# Side-chain replacements in a minibinder against a bacterial P-II family nitrogen regulator

The site on this P-II family nitrogen regulator is a largely helical surface where glutamates lie among aliphatic side chains, a glutamine and a histidine. A binder must cover the nonpolar groups while compensating the polar ones for the water they lose. All structures here are computed, and every change in binding reflects a model's assessment of the predicted interface rather than a measurement.

Target sequence: MKLFVFICNKPEKMEEILEGFLEVGITGATIIDSLGMGRILATEVPIFAGLRKSFFGAATASNKTIISVIREPEKIQAAYHIIEEACGSLDDPGVGIAFTLPVESVKGLMPETE

Starting binder, 82 residues: TALDVVDRRLSPRARRRFYQVLRDGSRAAADPQADPLLIDTAAMRLRGILRQSGALREMREAFRRLGAPSPPAQRVLSQAVQ

Predicted complex (target, then binder):
Amino acid sequence: MKLFVFICNKPEKMEEILEGFLEVGITGATIIDSLGMGRILATEVPIFAGLRKSFFGAATASNKTIISVIREPEKIQAAYHIIEEACGSLDDPGVGIAFTLPVESVKGLMPETE
Amino acid sequence: TALDVVDRRLSPRARRRFYQVLRDGSRAAADPQADPLLIDTAAMRLRGILRQSGALREMREAFRRLGAPSPPAQRVLSQAVQ
Repeated sequence: MKLFVFICNKPEKMEEILEGFLEVGITGATIIDSLGMGRILATEVPIFAGLRKSFFGAATASNKTIISVIREPEKIQAAYHIIEEACGSLDDPGVGIAFTLPVESVKGLMPETE
Repeated sequence: TALDVVDRRLSPRARRRFYQVLRDGSRAAADPQADPLLIDTAAMRLRGILRQSGALREMREAFRRLGAPSPPAQRVLSQAVQ
């Protein structure tokens, strides 16, 4: 049983990703608005002080993070394929990062659909 | 073919999605260099689309009687309806 994490730098692809997750039976995903350090540094470079006002808008919500506890390894592999179909290779710059962490124990996990 | 169920039962959007996934899965099934997990993912997606459309049971029955239009499509669909 793993915690699946995807830090998504293409938030416009989120609907496509979540639709794919539902198709493969991943129904318990949480989306968190997030902000990456690289985006903050790029928007706060002093030589562009006259443009700082824009970073309170679109630049502050530059990515979204998906988390989901996934029991079946084949659904984890399907999640990677769905993400790369929507966003392009995770090896490419500007896509994001996906990884898994072991979950030692869980309560409140909804039953998965088959 | 068993694909008549898809044409009759699925909404236009679900049908387009089903054929897109089937095409991609069949391409993977026909390519010996393809990652076998692509076939597994395609089958899971087709099952999900059929389930969401209420057509999984009818498709399973039609597939058992009629099969699929090609060996790669049959490989993906057999896995999807099982």

Initially, binder helix 3 lies along the site, and binder R17 and R45 each form salt bridges with target E23 and E85. Each design is built on and compared with the reference, the best design up to that point. Residues belong to the binder unless marked as the target's.

## The helix 3 face

The first design examines G48F, and the prediction is reduced binding. G48 only grazes target E23, and with phenylalanine the binder cannot be placed reliably. The added bulk may be hard to accommodate in this background, but no contacts are available to confirm it.

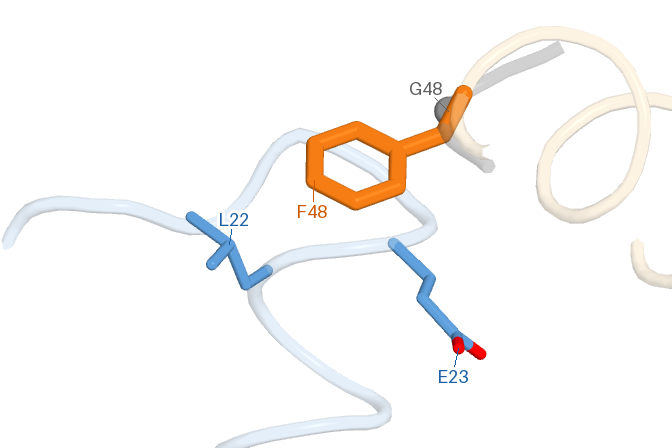
G48F near target L22 and E23, with the old side chain in gray, the new one in orange and target residues in blue. The close-ups each come from a single predicted structure, whose polar contacts are dashed; some don't hold up in repeat predictions, and the text doesn't count them.

Predicted affinity after L37S and D40R stands far above that of the reference. L37 rests against target Q77 and H81, whereas the smaller S37 hydrogen-bonds to that histidine. D40 has no stable partner, but R40 reaches target Q77 with a hydrogen bond, and M44 gains packing against target K75. Better polar pairing and the removal of a carboxylate near an acidic surface may both help, although their effects are not separated. This design becomes the reference.

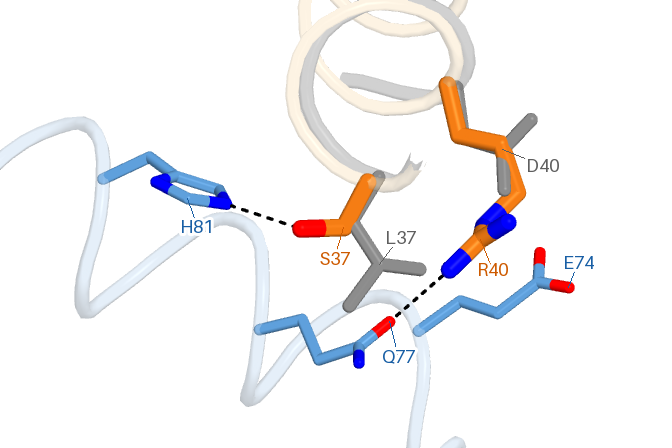
L37S and D40R with target E74, Q77 and H81.

With R40H, T41S, R45Y and R51K, modelled binding goes down sharply. No dependable complex emerges. In the reference, R40 bonds to target Q77, T41 sits against target A78 and H81, and R51 bonds to the backbone of target E114. R45 lies across target E23, V24 and I82 while pairing with target E23 and E85. Tyrosine cannot supply that charge, but any of the replacements could contribute.

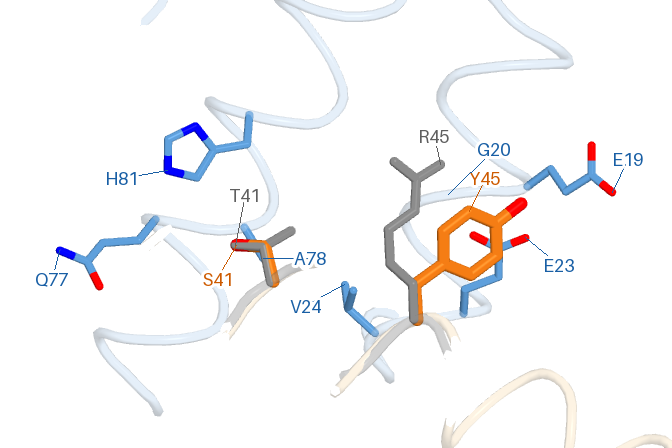
R45Y and T41S superposed on the reference pose, with target E19, G20, E23, V24, Q77, A78 and H81.

## Helix 2 and the flanks of the interface

Introduced into the reference, R13K produces no net change in predicted binding. Lysine keeps the salt bridge to target E19, suggesting that either cation serves here, while R17 loses its bridge to target E85. The reference retains R13.

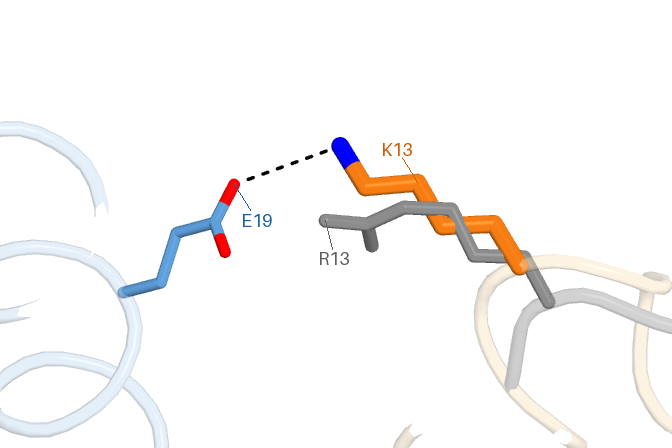
R13K beside target E19.

Applied together, D35Q, L38I, G48A and R51F yield a binder predicted to be much looser. Position 35 still skims target H81, position 38 still packs against it, and A48 settles against target E23. F51, whose side chain cannot donate a hydrogen bond, gives up the attachment to target E114. R17 exchanges target E85 for target E19, and Q20 bonds to target E16, but M44 leaves target E74 and K75. The lost contacts plausibly outweigh the new ones.

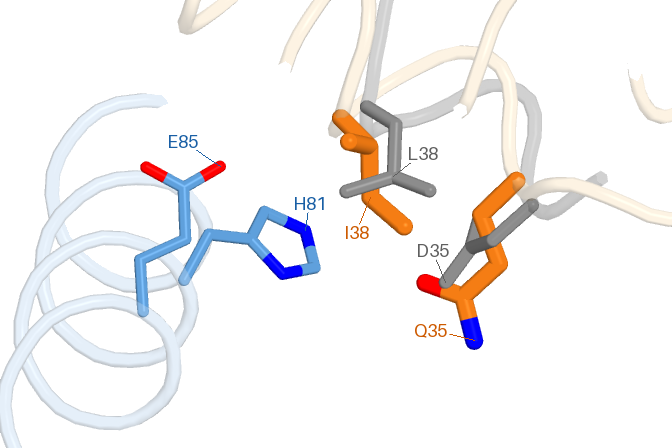
L38I and D35Q with target H81 and E85.

For S37A, L38W, R47E and R51K, the prediction is greatly reduced binding. The binder's placement is uncertain, so only the old contacts offer clues. Alanine lacks the hydroxyl that bonds to target H81, and tryptophan may crowd that ring where L38 fits. Near target E114, R47E introduces a like charge and R51K shortens a hydrogen-bond donor.

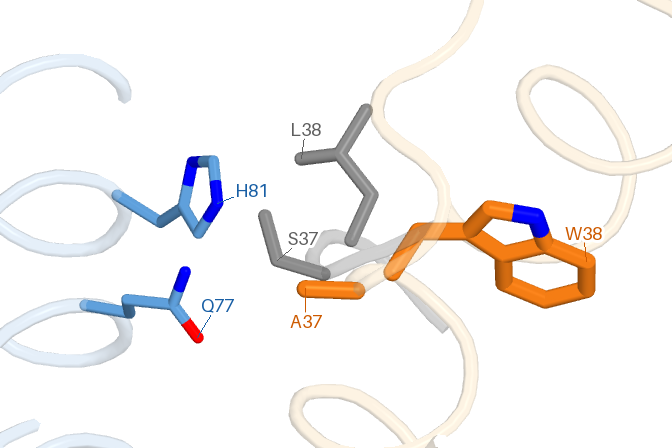
L38W and S37A superposed on the reference pose, with target Q77 and H81.

Computed affinity after Q33R, R40V, M59F and A80V is about level with that of the reference. Positions 33, 59 and 80 make no persistent target contact before or after. V40 loses the hydrogen bond to target Q77 and merely brushes target E74, while S37 gains packing against target Q77. The R40 hydrogen bond therefore appears dispensable in this setting. The design is not carried forward.

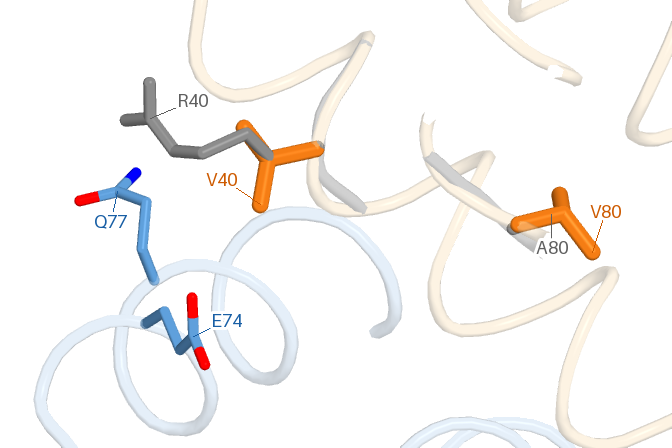
R40V and A80V, with target E74 and Q77.

## Around target E23 and E85

With D24R, predicted binding goes up. D24 on helix 2 holds a negative charge close to target E85, whereas R24 packs against that glutamate and forms a salt bridge with it. Turning repulsion into attraction probably explains the gain, even though R17 gives up its own bridge to the same residue. R24 joins the reference.

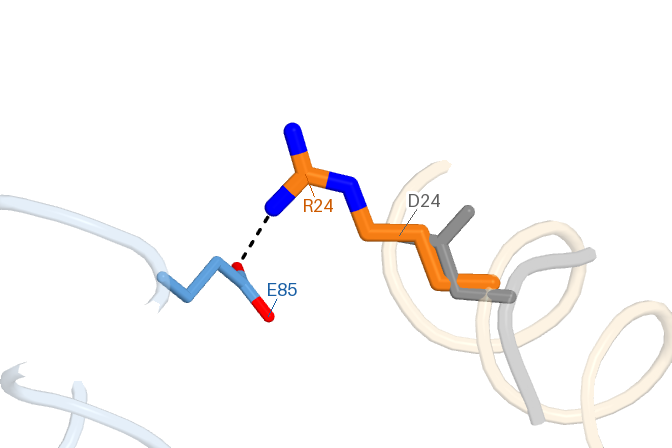
D24R beside target E85.

Introduced into this reference, R45Q produces a large loss in computed binding. Glutamine touches and hydrogen-bonds to target E23, but the salt bridges to target E23 and E85 disappear, as does packing against target V24 and I82. A shorter, neutral donor seems a poor substitute for the reach and charge of arginine.

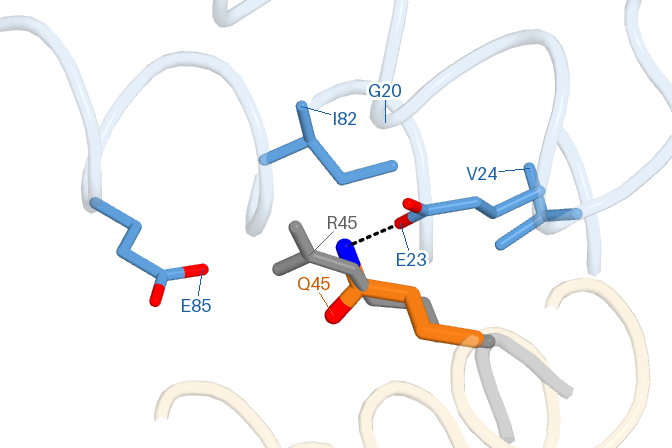
R45Q with target G20, E23, V24, I82 and E85.

Together, V21I, L22Y, G48F and A80V yield a binder predicted to be tighter. F48 lies against target L22 and E23, covering surface that glycine scarcely reaches, and I21 gains a glancing contact with target E23. Binder positions 22 and 80 remain without steady partners. Packing is lost between R45 and target I82, and between I49 and target E23. The ring is a plausible contributor, yet G48F alone is unfavorable in the starting binder, so its effect may depend on the accompanying or earlier replacements. All four enter the reference.

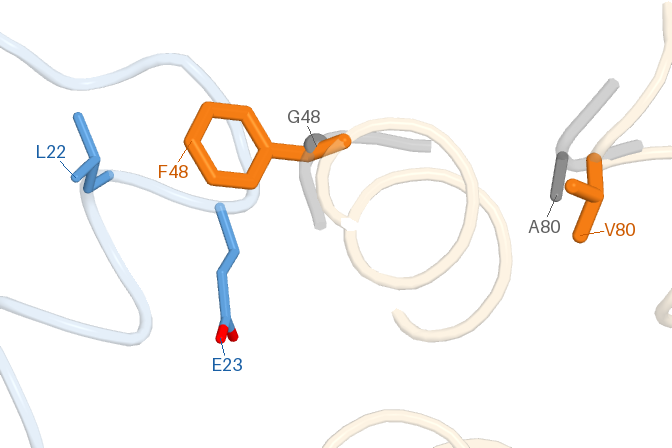
G48F and A80V, with target L22 and E23.

## The supporting helices and the central contacts

The predicted effect of Q20E, A28P, P72E and Q74D is a steep reduction in binding. None of these positions holds a lasting target contact in either design, and R45 even regains target I82, so the contacts do not explain the result. Proline may disturb helix 2, and added carboxylates may be repelled by the acidic site.

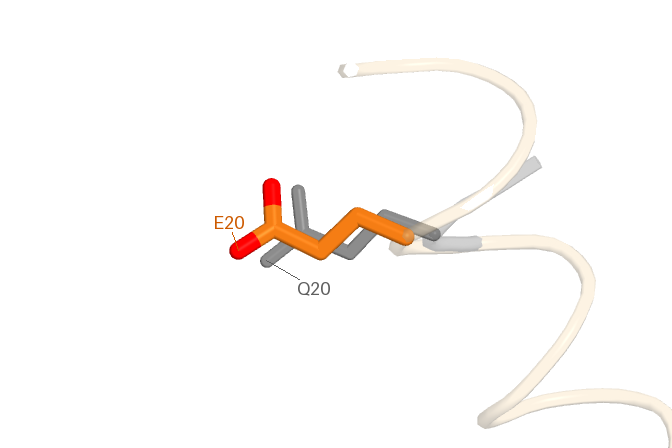
Q20E, with no target residue close enough to be drawn.

Expected affinity after R45I falls far below that of the reference. R45 pairs with target E23 and E85 and leans on target V24, whereas the isoleucine design has no well-defined binding mode. Taken with R45Q, this suggests that neither a hydrophobic nor a neutral polar group replaces the long cation.

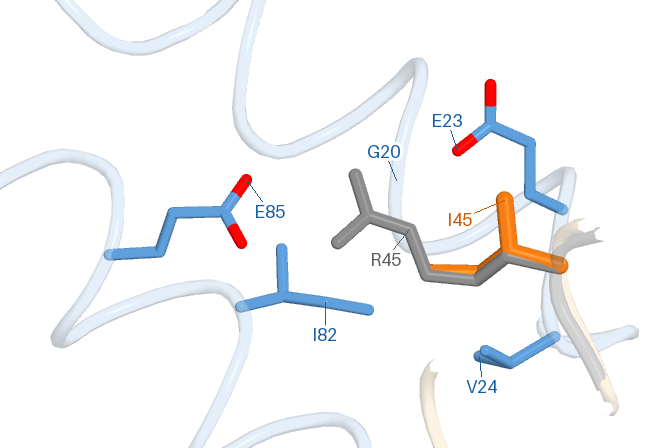
R45I superposed on the reference pose, with target G20, E23, V24, I82 and E85.

With L50V and E61R, modelled binding stays essentially where it is. Neither position engages the target steadily before or after, and renewed packing of R45 against target I82 brings no evident benefit. Neither replacement is kept.

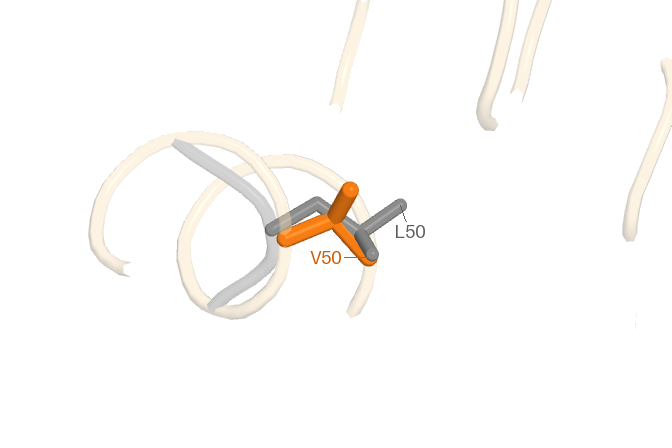
L50V, with no target residue near enough to be shown.

Placed in the reference, I21Q produces a loss in predicted binding. Isoleucine only brushes target E23, while glutamine hydrogen-bonds to target E85, so contacts alone do not account for the loss. The new bond may fail to repay the cost of desolvating an amide.

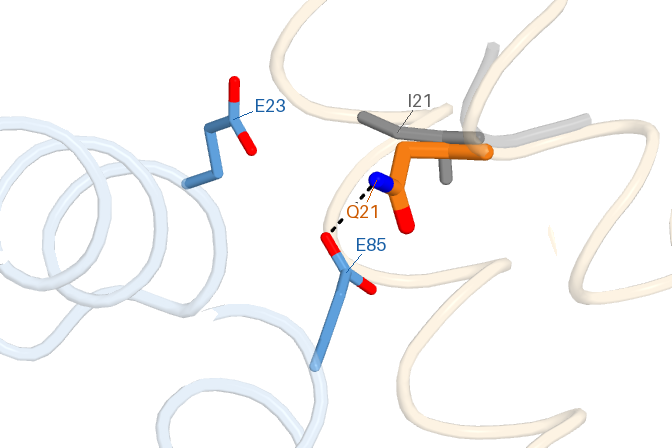
I21Q with target E23 and E85.

R24L and R45Q, applied to this binder, yield a far looser predicted complex. Both arginines that pair with target E85 are removed, along with the R45 bridge to target E23, and no reliable arrangement is found. This agrees with R45Q alone and leaves the cost of R24L unresolved.

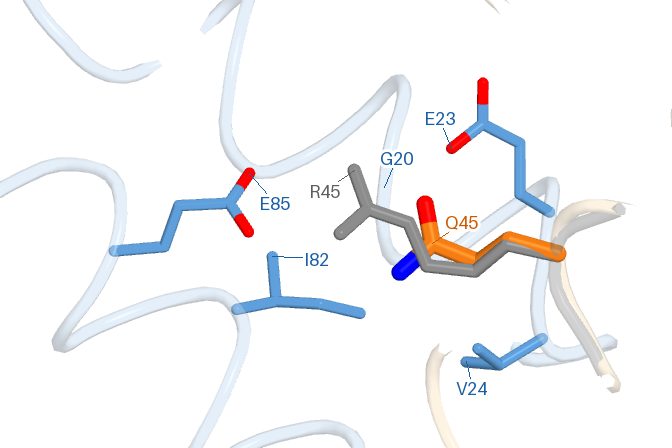
R45Q superposed on the reference pose, with target G20, E23, V24, I82 and E85.

For R17N, L38F, T41V and I49F, the prediction is much weaker binding. F38 and V41 keep their predecessors' packing partners, F49 meets target E23 more fully, and R45 regains target I82. However, N17 loses the salt bridges to target E19 and E23, and R13 also parts from target E19. Lost charge pairing is the likeliest cause, although R17N is not tested alone. The reference is unchanged.

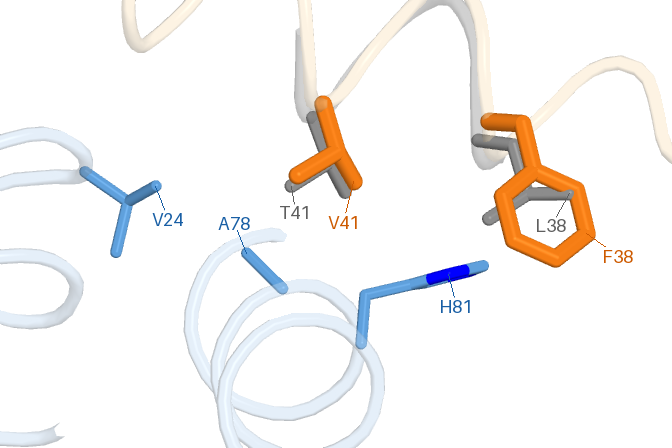
T41V and L38F with target V24, A78 and H81.

## The assembled interface

The best design overall carries V21I, L22Y, D24R, L37S, D40R, G48F and A80V. Its interface is modelled with confidence, and its predicted binding is far better than that of the starting binder.

Final sequence: TALDVVDRRLSPRARRRFYQIYRRGSRAAADPQADPSLIRTAAMRLRFILRQSGALREMREAFRRLGAPSPPAQRVLSQVVQ

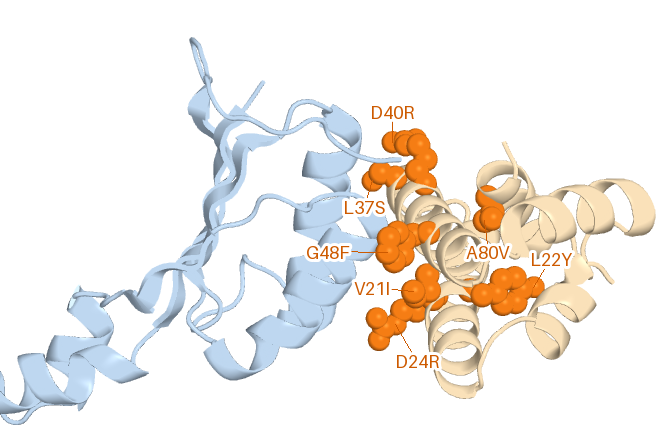
The whole final complex, with the target in pale blue, the binder in pale orange and side chains that differ from the start as orange spheres.

The predictions favor long, positively charged side chains facing target E19, E23 and E85. Single replacements support arginine at binder positions 45 and 24. The evidence for R17 comes from a combined design, and position 13 accepts lysine or arginine.

Along helix 3, the favored arrangement places a small hydrogen-bonding residue, S37, at target H81, with L38 and T41 packed alongside and M44 against target V24. F48 covers target L22 and E23, but is favored only in combination with other replacements. Position 40 appears to tolerate valine as well as arginine, and position 21 prefers isoleucine to glutamine.

The predictions argue against neutralizing R45 or placing an acid beside target E85. Less directly, they disfavor removing R17 or R51, and combining extra carboxylates with a proline in helix 2. In these designs, a new hydrogen bond or extra packing does not make up for losing the central charge pairs.